Biochemist: This site on UreE, a urease accessory protein from Pseudomonas aeruginosa, puts greasy side chains beside charged ones. How does an 82-residue minibinder cover the first kind while satisfying the second?

The target: MLVIHQRLPARSPRWDEELHLTYEARSKSRLRCFAASGEEVGLFLERGQPPLADGDCLEARDGRLVRVVARSERLLHVTCASPLELTRAAYHLGNRHVALQVGDGWLRLLDDYVLKAMLEQLGATVEAIEAPFQPEHGAYGGGHHHSHHGEAEFNYAPRLHQFGVRR

The starting binder: GAEPVIRKVREIIAAIEDEADKDYMKMFLDLLEKSPGETKKIVQSMRAALRRLDPSYRRLYRELKALLREYERELAAEEAAQ

Structural biologist: Initially, its second and third helices meet target Y113 and V114, with further contacts at D112 and from R96 to V98. All structures here are computer models, and every binding effect is predicted from them rather than measured.

Biochemist: Binder V5, in helix 1, has no steady target contact. Does V5→I outperform the starting design?

Structural biologist: No, they are predicted to perform alike. The pose shifts, but isoleucine also stays off the interface. The start remains our working design, which only an improvement replaces.

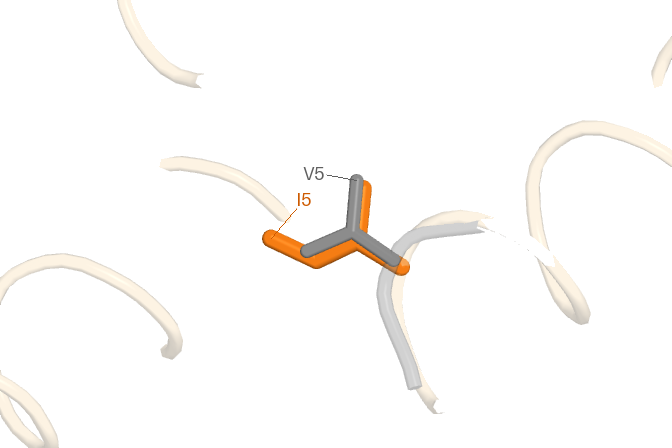
V5→I, with the old side chain gray and the new orange; target residues, blue in close-ups, are too distant to appear. Each close-up shows one of several predicted models, with close polar atoms joined by dashes; the text goes by what most predictions agree on, which may be fewer bonds.

Biochemist: Loop residue E38 rests against target Y113. Does E38→F leave binding better or worse?

Structural biologist: Far worse, by prediction, and no reliable pose emerges. This edge of the interface may suit a flexible, polar side chain better than a bulky ring.

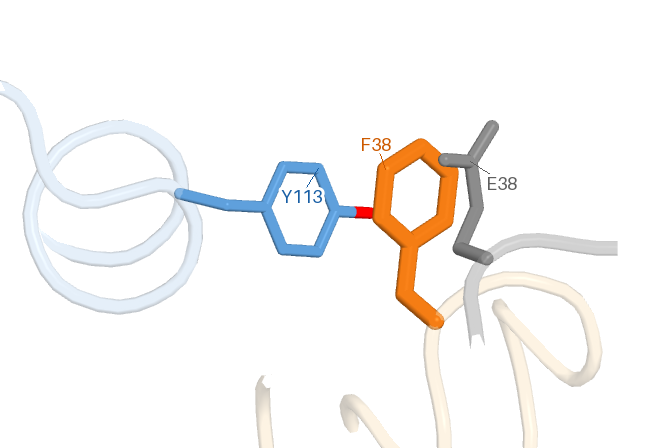
E38→F beside target Y113.

Biochemist: S45, in helix 3, hydrogen-bonds to target D112 and the V114 backbone, and also packs against V114. What happens to affinity with S45→I?

Structural biologist: Predicted affinity falls sharply, with no dependable placement. Isoleucine removes the hydroxyl and probably crowds a tight polar spot.

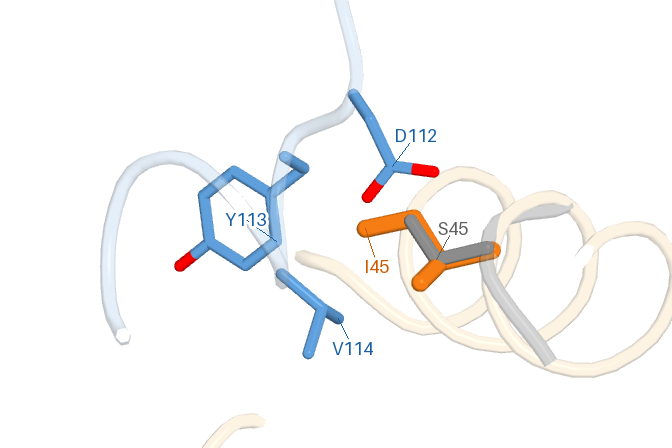
S45→I on the earlier pose, with target D112, Y113 and V114.

Biochemist: Loop residue L53 only grazes target H97. Would L53→G make the complex more or less stable?

Structural biologist: Much less stable in the model, and the pose is uncertain. So faint a contact hardly explains that; glycine may loosen the binder beside R52, which holds the target backbone.

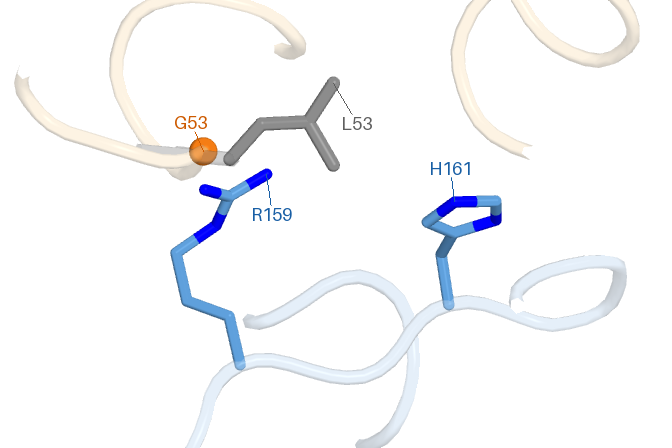
L53→G on the earlier pose, with target R159 and H161.

Biochemist: M46, in helix 3, makes no lasting target contact. Does M46→L outperform the working design?

Structural biologist: Yes, it is predicted to bind better, and it carries forward. Leucine makes no steady contact either, but the pose shifts: the binder's A20 backbone hydrogen-bonds to target R96, while its Y24 and M27 reach target L115 and A117, respectively. Altered packing within the binder may reposition helix 2.

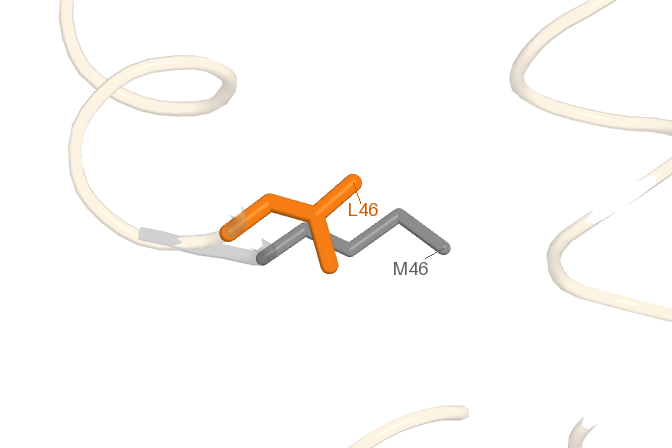
M46→L, with no target residue near enough to show.

Biochemist: Binder L31 touches target V114, and E38 touches Y113. Binder R52 hydrogen-bonds to the target's R96 backbone and lies against H97 and V98. Is binding better or worse with L31→I/E38→D/R52→T?

Structural biologist: Far worse, as computed, without a trustworthy pose. Threonine lacks arginine's reach, a plausible cause, but the three changes cannot be separated.

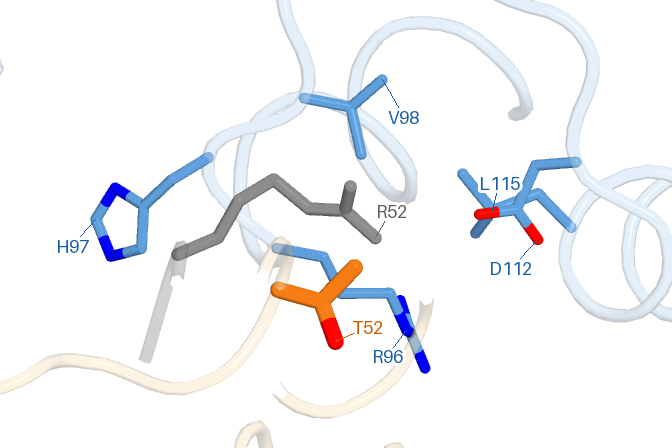
R52→T on the earlier pose, with target R96, H97, V98 and D112.

Biochemist: D23, in helix 2, has no steady target partner. What does D23→E do to affinity?

Structural biologist: Predicted affinity holds about steady, so aspartate stays. Glutamate finds no partner either, and the shifted pose loses a salt bridge between binder R51 and target E24, apparently at little cost.

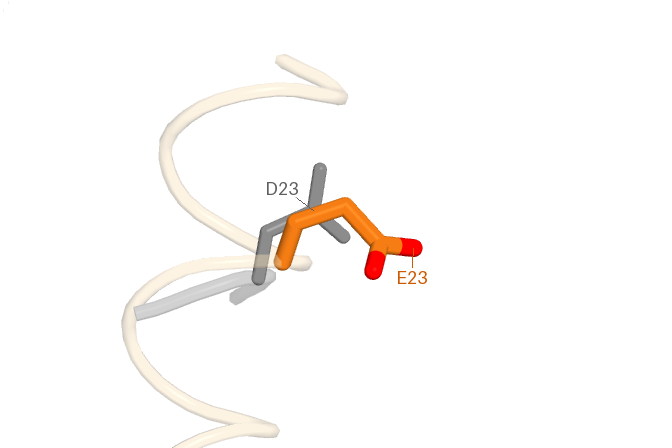
D23→E, with no target residue close enough to draw.

Biochemist: F28, in helix 2, sits against target V114. Would the complex be more or less stable with F28→L?

Structural biologist: More stable, by prediction, so L28 joins L46. Leucine still meets V114, and binder Y24 now reaches it too, although the A20 backbone bond to target R96 is lost. A smaller side chain may let the helix settle around the valine.

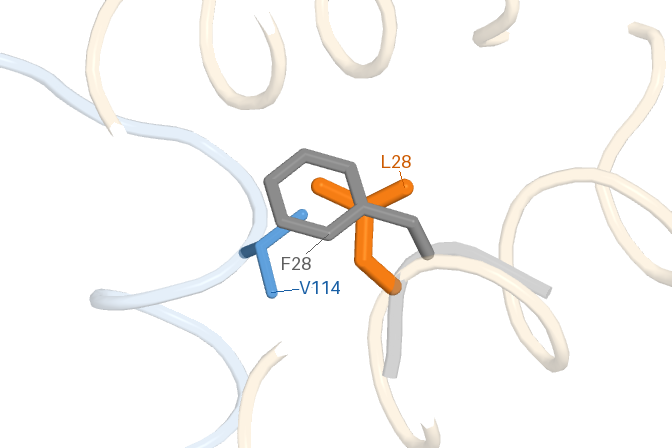
F28→L beside target V114.

Biochemist: S45 now hydrogen-bonds to target D112 and the backbones of both Y113 and V114. Does S45→H outperform the working design?

Structural biologist: No, it is predicted to underperform badly, with no convincing pose. Histidine can form hydrogen bonds, but its ring probably cannot fit where serine does.

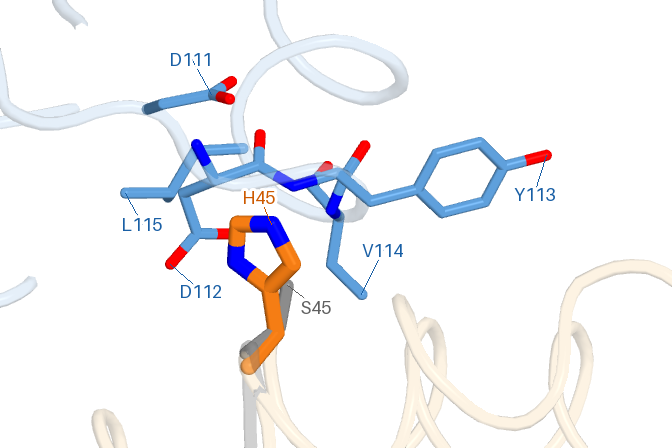
S45→H on the earlier pose, with target D111 through L115.

Biochemist: V5→A/S45→T/E63→R alters that same serine and two residues without steady target contacts. Better or worse?

Structural biologist: Predicted binding is far worse, and the placement unresolved. Threonine keeps a hydroxyl, but its extra methyl may crowd the site. That fits the other replacements of S45, though either accompanying change could contribute.

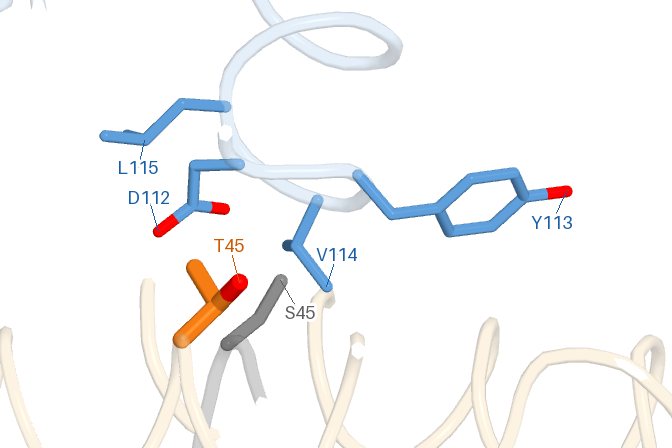
S45→T on the earlier pose, with target D112 through L115.

Biochemist: Y24, in helix 2, lies against target R96, V114 and L115; loop residues E17 and S56 have no steady partners. What happens to affinity with E17→P/Y24→F/S56→R?

Structural biologist: Computed affinity drops steeply, leaving no reliable contacts to inspect. Losing the tyrosine hydroxyl could matter, but so could proline's backbone constraint or the added charge.

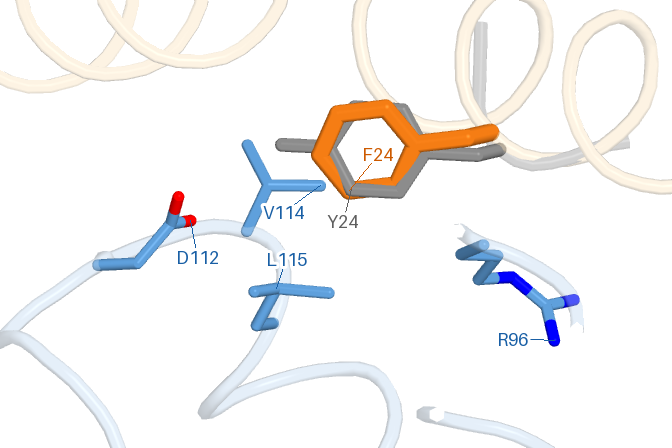
Y24→F on the earlier pose, with target R96, D112, V114 and L115.

Biochemist: E17→Q/E38→D/S56→M changes those same loop positions, plus the glutamate against target Y113. Is the complex more or less stable?

Structural biologist: Much less stable, as modelled, with no settled pose. Aspartate may be too short to lie along Y113. Every variant replacing E38 fares poorly, although none isolates E38→D.

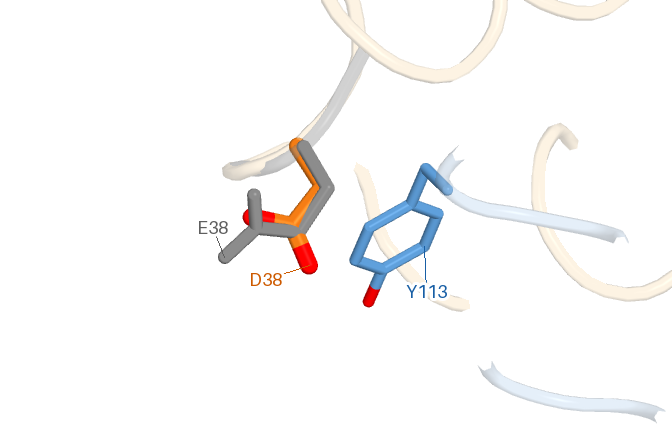
E38→D on the earlier pose, beside target Y113.

Biochemist: In helix 2, D21 brushes target N95, and L31 packs against Y113 and V114. Loop residue S56 has no steady contact. Does D21→Y/L31→F/S56→T outperform the working design?

Structural biologist: No, it underperforms in the prediction. On the target, Y21 skims N95 through H97, F31 adds A117, and T56 grazes P158 and R159. However, binder Y24 loses V114 and M27 loses A117. The larger rings may displace helix 2, though no single change can be blamed.

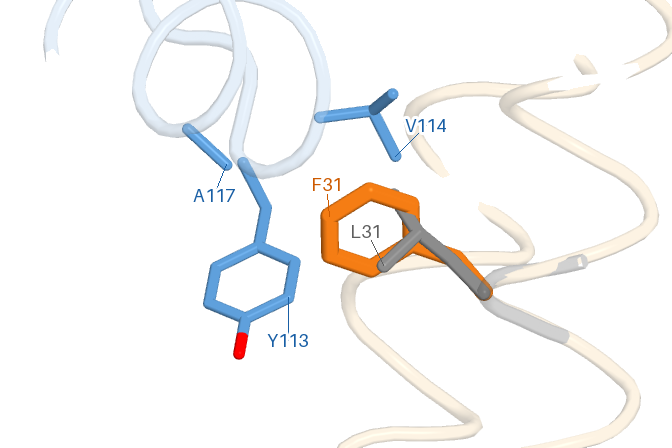
L31→F with target Y113, V114 and A117.

Biochemist: Binder D23 grazes target R96, L28 rests on target V114, and R51, in helix 3, brushes target E24. Does D23→E/L28→A/R51→D leave binding better or worse?

Structural biologist: Better, by prediction, and all three carry forward. E23 forms a salt bridge with R96, A28 still touches V114, and D51 has no steady contact. Binder Y24 and S45 now pack against target D112, and L31 reaches A117, although S45 gives up its D112 hydrogen bond and its V114 contacts. Since D23→E alone is about neutral in an earlier design, its bridge may depend on the new pose, perhaps permitted by the small alanine.

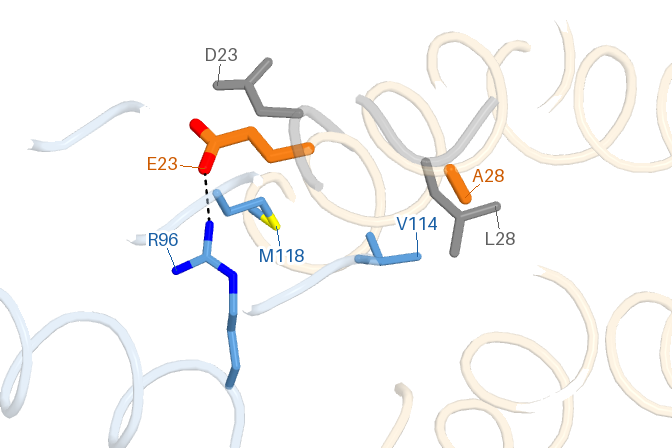
D23→E/L28→A with target R96, V114 and M118.

Biochemist: L31 now spans target Y113, V114 and A117, while binder D51 and R58 lack steady contacts. What happens to affinity with L31→A/D51→L/R58→Q?

Structural biologist: Expected affinity falls a long way. A31 merely brushes Y113, binder A28 loses V114, and neither L51 nor Q58 engages the target. Lost hydrophobic coverage at position 31 is the likeliest cause, though it is not isolated.

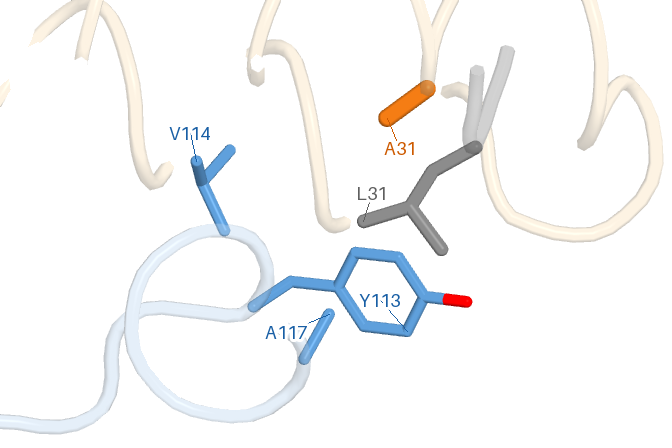
L31→A with target Y113, V114 and A117.

Biochemist: Would L31→H alone, on that same patch, make the complex more or less stable?

Structural biologist: Less stable, according to the model. Histidine keeps Y113 and V114 but misses A117; binder M27 also loses A117, and A28 loses V114. A flat, polar ring probably matches this greasy surface less well than leucine.

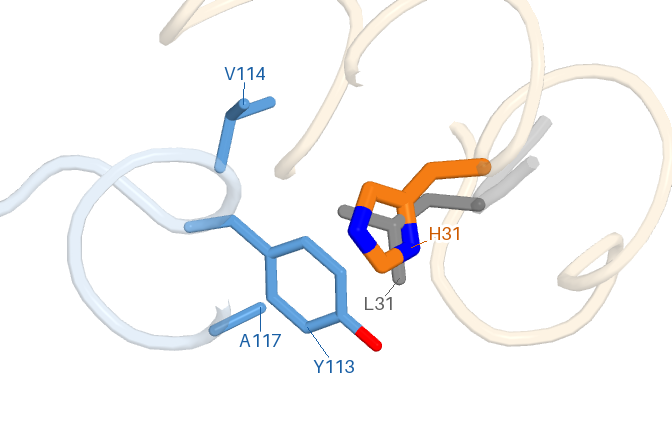
L31→H with target Y113, V114 and A117.

Biochemist: A28 touches target V114. Does A28→M outperform the working design?

Structural biologist: No, predicted binding is far weaker. Methionine still meets V114, and binder S45 regains its hydrogen bonds to D112 and the V114 backbone. But binder Y24 loses its packing and hydrogen bond with D112, and L31 loses A117. Bulk here seems to hold helix 2 away from those partners.

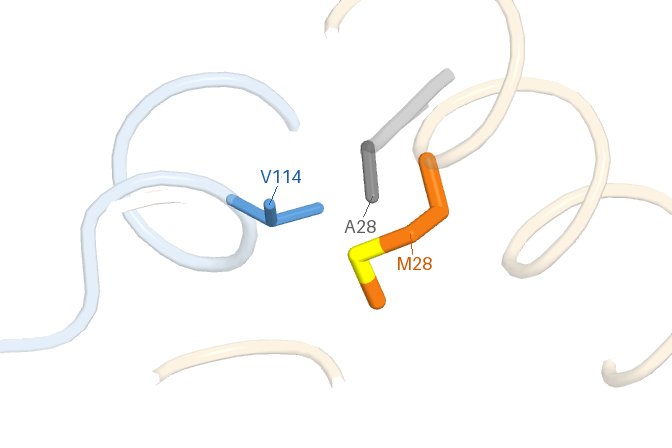
A28→M beside target V114.

Biochemist: Which design is best overall?

Structural biologist: The one carrying D23→E/F28→A/M46→L/R51→D. It is predicted to bind far better than the start, with a confidently modelled interface.

Its sequence: GAEPVIRKVREIIAAIEDEADKEYMKMALDLLEKSPGETKKIVQSLRAALDRLDPSYRRLYRELKALLREYERELAAEEAAQ

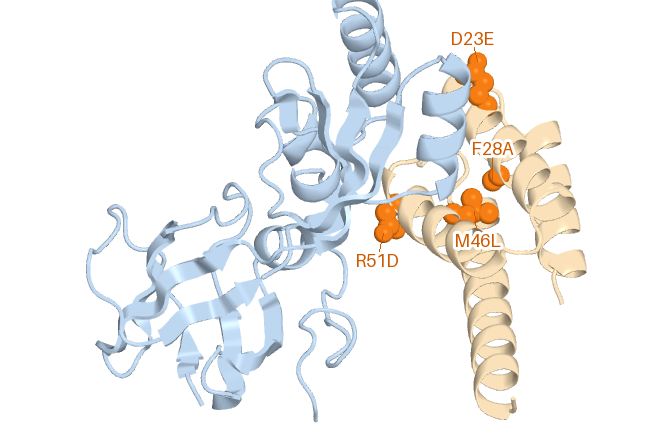
The final complex, with the target pale blue, the binder pale orange and side chains that differ from the start as orange spheres.

Biochemist: What does this target want from a binder?

Structural biologist: The predictions favor a close hydrophobic fit over the target helix from Y113 to M118. Binder Y24, M27 and L31 supply it, with leucine preferred at 31 and a small residue at 28. E38, K41 and I42 gather around target Y113, while leucine at 46 seems to help indirectly.

For the polar groups, they favor binder E23 pairing with target R96, Y24 hydrogen-bonding to D112, and R52 holding both D112 and the R96 backbone. A compact serine at 45 bonds to the target's Y113 backbone.

They argue against bulk at 28 or 45, histidine at 31, phenylalanine at 38 and glycine at 53. Shortening residues 31, 38 or 52, or removing the Y24 hydroxyl, also looks risky, though that evidence comes only from combined changes.